Engineer: The target is a PqqD family protein from Streptococcus: MKIKSGYMLNKLGNQFVVVAIGDRSKEFQGMIKLNESASFLWKRLEEEMKQDQLVAALQAEYELSEEVARRDVEAFLAILSQQGILAE

The starting nanobody, numbered sequentially along its chain, is: QVQLQESGGGLVQAGGSLRLSCAASGRTRNIVLIGWFRQAPGKEREFVATIHRSIGFEYYTDSVKGRFTISRDNAKNTVYLQMNSLKPDDTAVYYCAARESLDKPFSDEEGYSYWGQGTQVTVSS

Folding the sequences together gives this model.
Amino acid sequence: MKIKSGYMLNKLGNQFVVVAIGDRSKEFQGMIKLNESASFLWKRLEEEMKQDQLVAALQAEYELSEEVARRDVEAFLAILSQQGILAE
Amino acid sequence: QVQLQESGGGLVQAGGSLRLSCAASGRTRNIVLIGWFRQAPGKEREFVATIHRSIGFEYYTDSVKGRFTISRDNAKNTVYLQMNSLKPDDTAVYYCAARESLDKPFSDEEGYSYWGQGTQVTVSS
């Protein structure tokens, strides 16, 4: 799983903002705002990742239980996949 | 099933601020996103912003980015829309909407199964 090319993540103050650039902006016209832990997952997904790798990374970074980390990763992946942001 | 009740609308001068609230009740456990749409007189209803129930993921239409902030208080099952730097073009009936699926784009009103009655926001020049 990997985020499609053409999205740009920027930190603006304490907020993390994603917008589409170039040709991607024809398919995605709004602005995503992420909190810190969601931006952490976004950055990992800029490279090819498996779900279990994301769960382990989130657990390690934020000292979360596997149950909480897996729930949050699954929710994040579902929204990106269903909205066509993830490469198949 | 799910009931949505908006509040906080009113009359405000350009440059001013308002905070809208959307209280959700009923069988809310399957709701994935709660958001806001608006409809100006004679216009189609349009998407404003939406927020995920559990993760820190918000999505905004371009015309309100930097001015509007969506937020939630899960203990109260309430979503807020903080509207700053209001312009006359923001005048509309604002609707709270909720959805159980992600099978349509964020901005597609057909993806939202539950709707409030609307609250009027009027921005005077």

Analyst: Every structure and every effect on binding discussed here is computed, not measured.

Engineer: Does the binder with Leu102Met and Phe106Ser in CDR3 bind better than the starting design?

Analyst: No, it's predicted to be a poorer binder. Met102 gives up leucine's contact with the target's Ala78, and Ser106 hydrogen-bonds to Gln83 but loses the ring's contact with Ile79. Thinner nonpolar cover on this target helix may be the cost. The starting design remains the current lead.

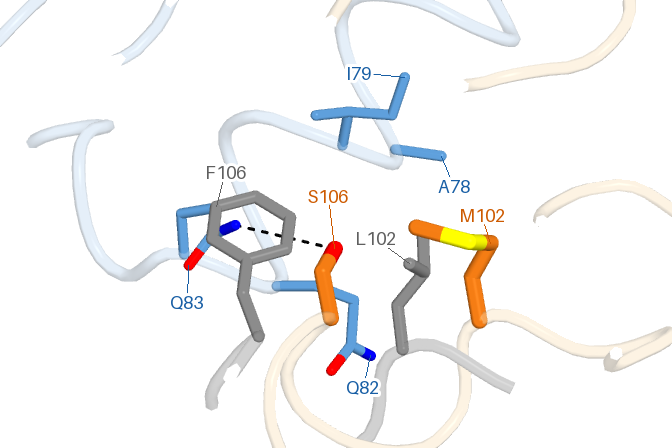
Leu102Met and Phe106Ser beside Ala78, Ile79, Gln82 and Gln83, with old side chains gray, new ones orange and target residues blue. Dashes in these pictures mark polar contacts in a single prediction; some don't hold up in repeat predictions, and the text doesn't count them.

Engineer: Is the Ser54Glu, Glu58Gln, Phe106Trp variant stronger than the current lead?

Analyst: No, it's predicted to be far weaker, with no reliable placement on the target. In the lead, Ser54 makes no lasting contact, while Glu58 in CDR2 forms a backbone hydrogen bond and a salt bridge with the target's Lys33. Glutamine cannot form that bridge, but the other mutations could matter as much.

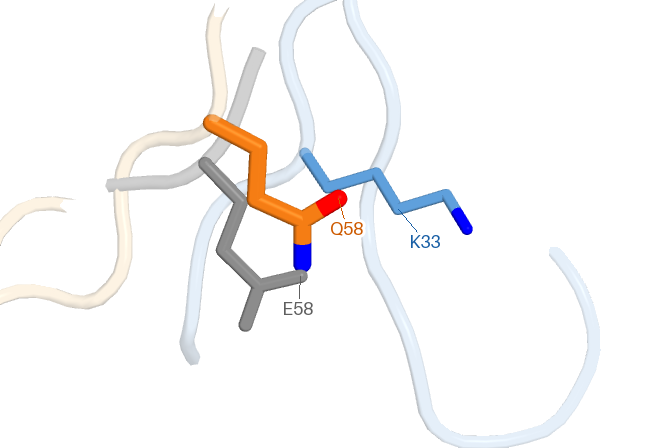
Glu58Gln beside the target's Lys33.

Engineer: Gain, loss or no change from Phe57Leu, Lys104Arg and Phe106Tyr?

Analyst: A large predicted loss, and the binding geometry is uncertain. The lead's Phe57 sits between the target's strand, at Ile32 and Leu34, and its helix, at Phe76 and Ile79. Leucine may underfill that hydrophobic space, although both CDR3 mutations also alter residues whose backbones bond to the target's Gln83.

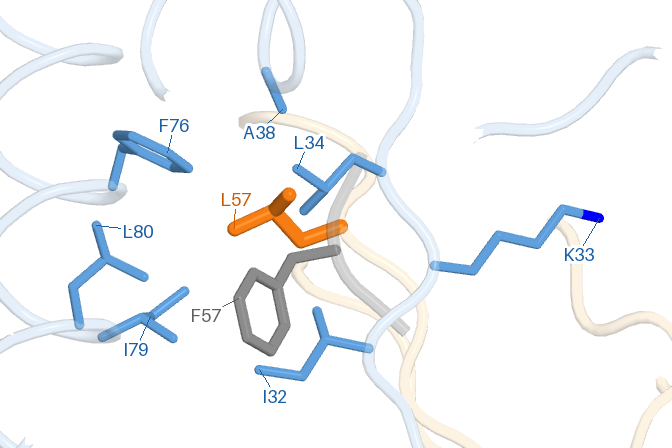
Phe57Leu among the target's Ile32, Leu34, Phe76 and Ile79.

Engineer: True or false: His52Arg, Pro105Leu and Phe106Arg would favor binding.

Analyst: False; they are expected to disfavor it heavily, and no dependable complex emerges. The lead's His52 and Phe106 both rest against the target's Ile79, while Pro105 only grazes Gln83. Long, charged arginines seem poor neighbors for an isoleucine.

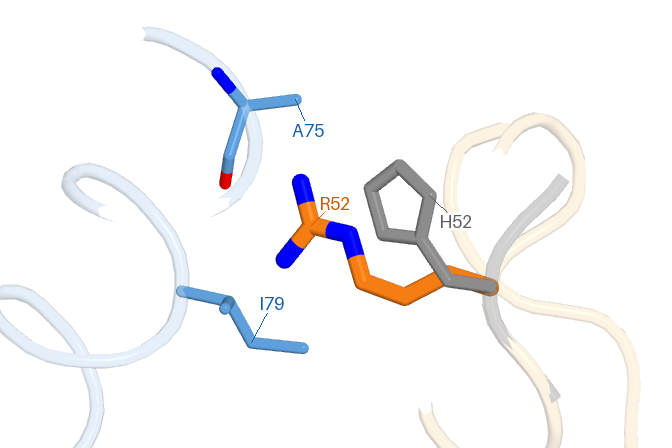
His52Arg near the target's Ala75 and Ile79, with the variant overlaid on the earlier design's pose.

Engineer: Could Asp103Thr, Pro105Arg and Ser107Asn cost the binder some of its grip?

Analyst: No, the predicted grip tightens. Arg105 hydrogen-bonds to the backbone of the target's Gln83, which proline only brushed. Thr103 stays marginal at Gln82, and Asn107 makes no lasting contact. Arginine suits the exposed carbonyls near a helix end, so the new bond plausibly helps, though it isn't tested alone. All three mutations enter the current lead.

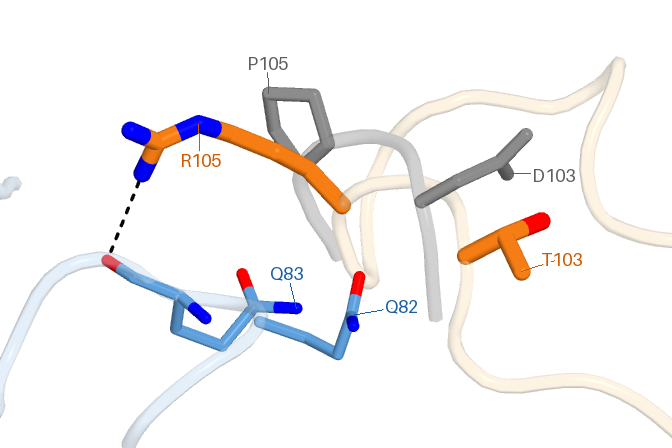
Pro105Arg and Asp103Thr beside the target's Gln82 and Gln83.

Engineer: Is this binder improved by Glu58Gln, Tyr59Ser, Leu102Met and Arg105Ser?

Analyst: It appears not; predicted binding worsens sharply. Gln58 keeps its contacts with the target's Lys33, and Met102 shifts toward Ala75. Ser59 bonds to the backbone of Met31 but loses tyrosine's contact with the target loop at Phe28 and Gly30, and Ser105 drops the bond to Gln83. The binder's Gly56 also loses its backbone bond to Asn35. New bonds elsewhere apparently cannot compensate.

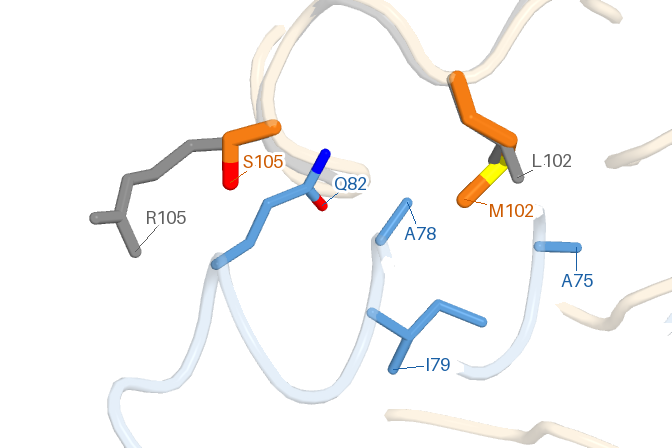
Leu102Met and Arg105Ser near the target's Ala75, Ala78, Ile79 and Gln82, with the old binder overlaid on the new pose.

Engineer: Is the version with Gly56Arg and Glu58Asp a better binder than the current lead?

Analyst: No, it's predicted to be much poorer, with no trustworthy pose. The lead's Gly56 and Glu58 bond backbone to backbone with the target's Asn35 and Lys33, lining CDR2 up along the target strand. A bulky residue replacing glycine, or a shorter acid, could upset that pairing.

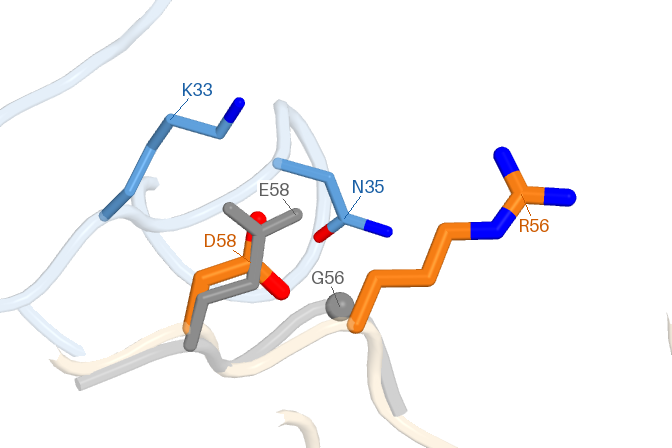
Gly56Arg and Glu58Asp beside the target's Lys33 and Asn35.

Engineer: Is the Gly56Leu, Tyr59Met, Leu102Phe variant a stronger binder?

Analyst: No, far weaker by prediction, and its position on the target is unresolved. Methionine lacks the ring and hydroxyl with which Tyr59 meets the target's Phe28, Gln29 and Gly30. Phenylalanine adds bulk where Leu102 meets the helix, and Gly56 is replaced again. Any of these could be responsible.

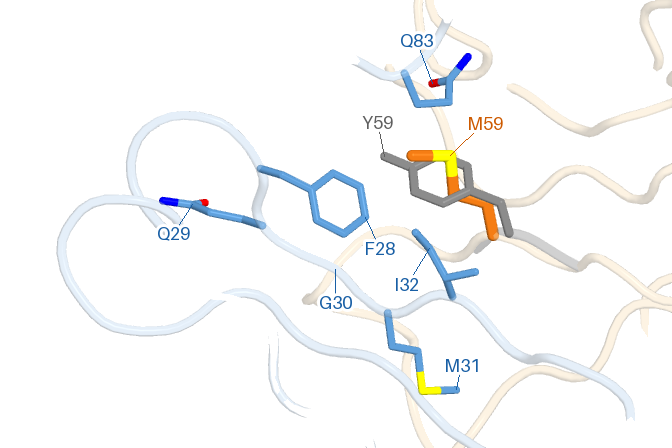
Tyr59Met beside the target's stretch from Phe28 to Ile32.

Engineer: Gain, loss or no change from Ile55Arg, Phe57Leu and Phe106Trp?

Analyst: A heavy computed loss, without a credible bound arrangement. The lead's Ile55 lies against the target's Ala75, Phe76 and Ile79, next to Phe57. Putting a charge there while shrinking its neighbor probably spoils the hydrophobic fit, and the larger Trp106 may contribute.

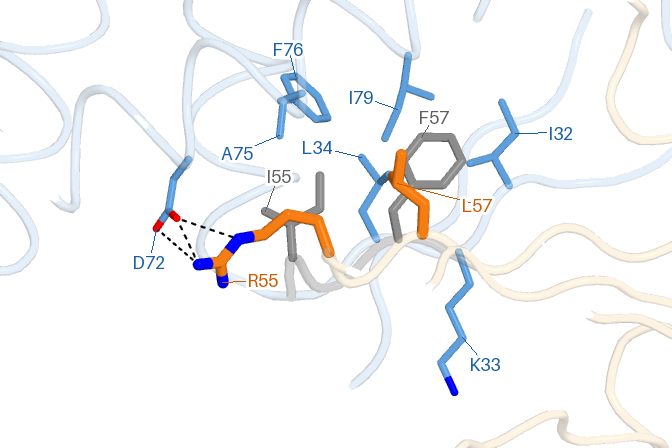
Phe57Leu and Ile55Arg near the target's Ile32, Leu34, Ala75, Phe76 and Ile79.

Engineer: True or false: Ile55Glu, Leu102Ser, Arg105Met and Phe106Ser would favor binding.

Analyst: False; they are predicted to disfavor it strongly, leaving no convincing pose. The lead's Ile55, Leu102 and Phe106 all touch the target's Ile79, and all become polar or charged. Methionine also cannot make arginine's side-chain bond to Gln83. The helix likely loses too much of what holds it.

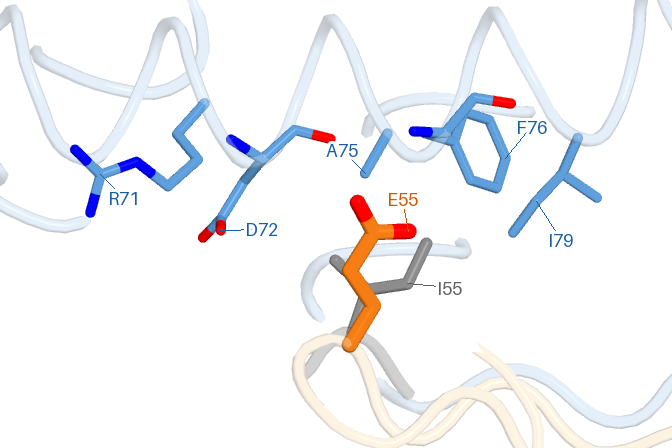
Ile55Glu near the target's Asp72, Ala75, Phe76 and Ile79, with the variant overlaid on the earlier design's pose.

Engineer: Could Ile55Val and Phe57Met cost the binder some grip?

Analyst: Yes, the modelled grip loosens. Val55 retains the target's Ala75 and Phe76 but no longer reaches Ile79. Met57 keeps phenylalanine's partners and also touches Phe76. Both are still hydrophobic, which suggests that size and shape matter here too.

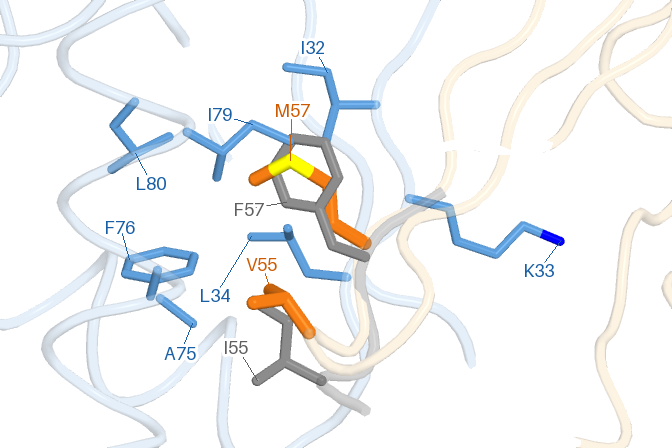
Phe57Met and Ile55Val among the target's Ile32, Leu34, Ala75, Phe76 and Ile79.

Engineer: Is this binder improved by Gly56Arg and Lys104Arg?

Analyst: It appears not; binding is predicted to be much worse. Arg104 gains a backbone bond to the target's Gln83, which lysine only skimmed. Arg56 leans against Asn35, but glycine's backbone bond to it is gone. Glycine allows close approaches and backbone angles that other residues resist, so its loss is the likelier culprit.

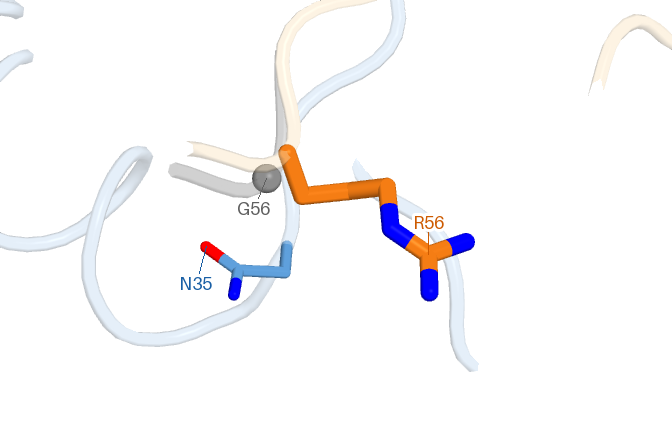
Gly56Arg beside the target's Asn35.

Engineer: Do Gly56Leu, Phe57Leu and Thr103Arg make a better binder than the current lead?

Analyst: No, a far poorer one in the prediction, with no well-defined complex. The lead's Thr103 hardly meets the target's Gln82. Suspicion therefore falls on CDR2, where the glycine bonded to Asn35 and the ring against Ile32, Leu34 and Ile79 are replaced together.

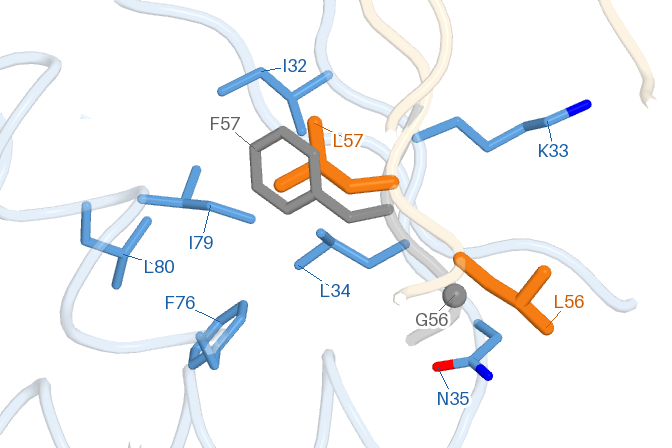
Phe57Leu and Gly56Leu near the target's Ile32, Leu34, Asn35 and Ile79.

Engineer: Is the His52Tyr, Gly56Lys, Tyr59Phe variant stronger?

Analyst: No, it's expected to be much weaker. Tyr52 adds the target's Ala75 to histidine's contact with Ile79, but Lys56 touches Asn35 without the backbone bond. Phe59, lacking a hydroxyl, loses the bond to Gln29 and leaves that loop for Ile32 and Gln83. The lost hydrogen bonds seem to outweigh the added contact.

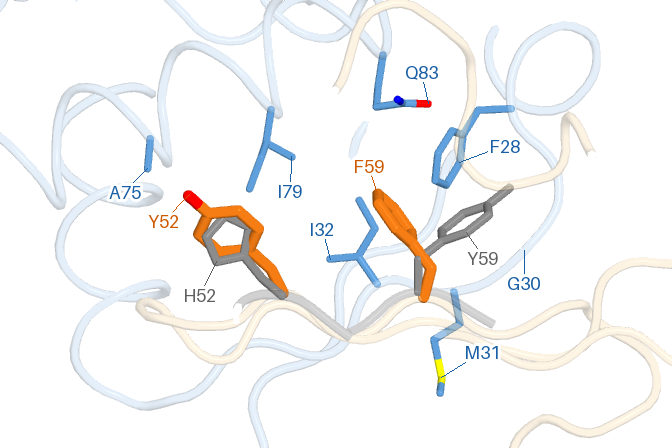
Tyr59Phe and His52Tyr near the target's Phe28, Gly30, Ile32, Ala75, Ile79 and Gln83.

Engineer: Gain, loss or no change from Leu33Phe and Lys104Gly?

Analyst: A predicted gain. The binder's Leu33, in CDR1, made no lasting contact, whereas phenylalanine reaches the target's Ile79. Gly104 bonds through its backbone to Gln82 and Gln83, although Leu102 loses touch with Gln82. Extra hydrophobic cover and a CDR3 flexible enough to hug the helix could each help. Both mutations join the current lead.

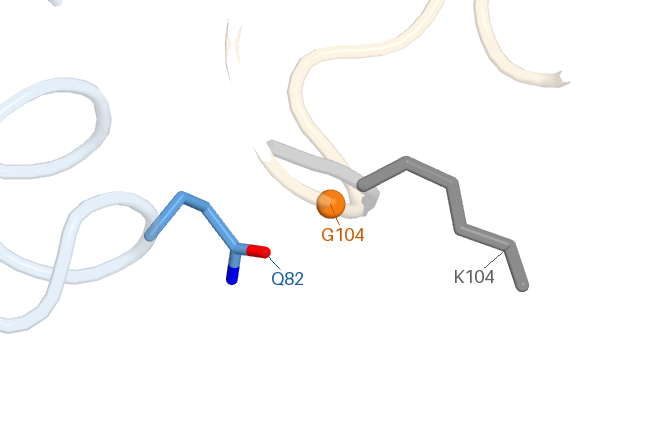
Lys104Gly beside the target's Gln82.

Engineer: True or false: Val32Lys, Arg99Ile, Glu100Val and Phe106Leu would favor binding.

Analyst: True, as predicted. The binder's positions 32, 99 and 100 make no steady contact before or after. Leu106 keeps its backbone bond and contact with the target's Gln83 but lets go of Ile79. Leu102 trades Ala78 for Gln82, and Arg105 gains a bond to the backbone of the target's Glu27. CDR3 may settle differently, but the contacts don't reveal which mutation is responsible. All four are carried into the current lead.

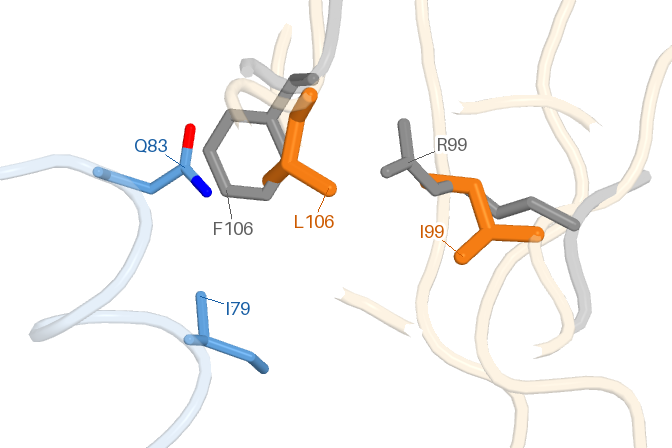
Phe106Leu and Arg99Ile, shown with the target's Ile79 and Gln83.

Engineer: Could Ile55Trp, Gly56Leu and Gly104Glu cost the binder some grip?

Analyst: Yes, the predicted grip loosens. Trp55 takes over the bond to the target's Asn35 but abandons isoleucine's place against Asp72, Ala75, Phe76 and Ile79, and Leu56 makes only glancing contacts. Glu104 keeps the bond to Gln83 but not Gln82, and Arg105 loses Glu27. Larger residues seem to displace both loops from a closer fit.

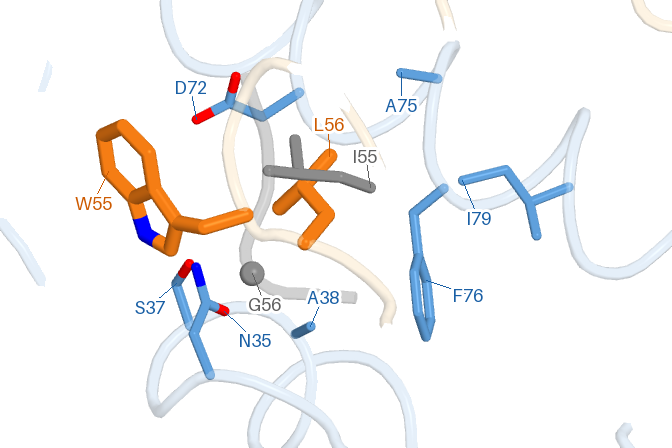
Ile55Trp and Gly56Leu near the target's Asn35, Asp72, Ala75, Phe76 and Ile79.

Engineer: Is this binder improved by His52Tyr, Phe57Trp, Leu102Trp and Leu106Thr?

Analyst: It appears not; computed binding worsens greatly. Tyr52 adds the target's Ala75, Trp57 extends to Phe76, Leu80 and Ile85, and Trp102 adds Ala78. Thr106 still bonds to Gln83, but Gly104 loses its bond there and Arg105 its side-on contact. The contacts don't fully explain so large a drop, though crowding by the larger rings is possible.

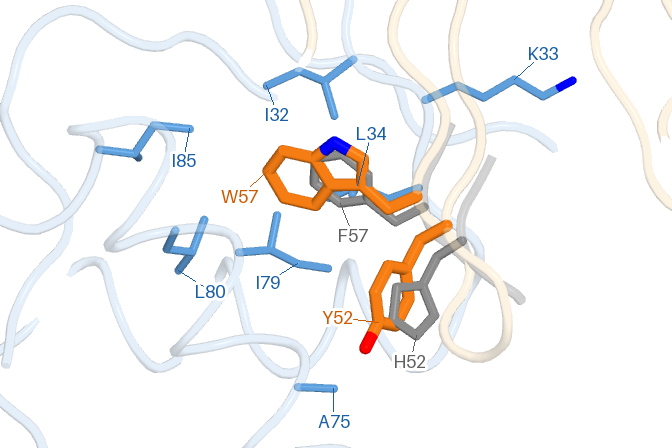
Phe57Trp and His52Tyr among the target's Ile32, Leu34, Ala75, Ile79, Leu80 and Ile85.

Engineer: Which design comes out best overall?

Analyst: The lead from step 16, with Val32Lys, Leu33Phe, Arg99Ile, Glu100Val, Asp103Thr, Lys104Gly, Pro105Arg, Phe106Leu and Ser107Asn. It is predicted to bind far better than the start, with a confidently modelled interface: QVQLQESGGGLVQAGGSLRLSCAASGRTRNIKFIGWFRQAPGKEREFVATIHRSIGFEYYTDSVKGRFTISRDNAKNTVYLQMNSLKPDDTAVYYCAAIVSLTGRLNDEEGYSYWGQGTQVTVSS

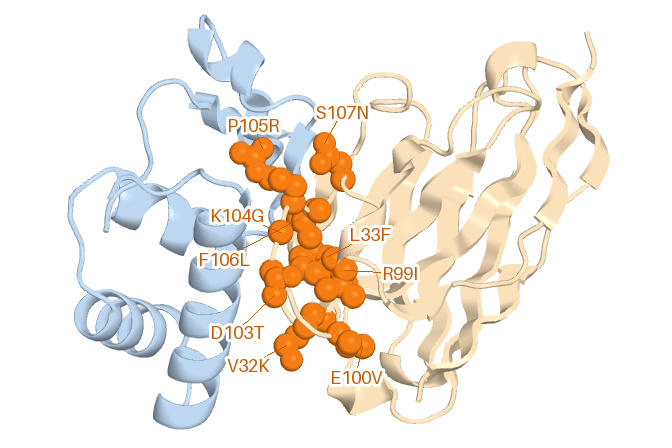
The whole final complex, with the target pale blue, the binder pale orange and side chains that differ from the start as orange spheres.

Engineer: What does this target want from a binder?

Analyst: The predictions favor keeping CDR2 paired with the target's strand. The binder's Gly56, Glu58 and framework Tyr60 make backbone bonds to Asn35, Lys33 and Met31, while Tyr59 offers a ring and a hydroxyl to the neighboring loop.

They also favor well-fitted side chains around the target's Ile79: the binder's Phe33, His52, Ile55 and Leu102, with hydrophobic Phe57 bridging helix and strand. At the helix end, they favor the binder's Gly104, Arg105 and Leu106, which bond to Gln83, with the glycine also reaching Gln82 and the arginine Glu27.

They argue against any side chain at position 56, charges at 52 or 55, polar residues at 102 or 106, and shrinking or enlarging Ile55 and Phe57. Since mutations always come in groups, these preferences are inferences, but every predicted gain comes from CDR1 and CDR3 changes that leave the CDR2 sequence intact.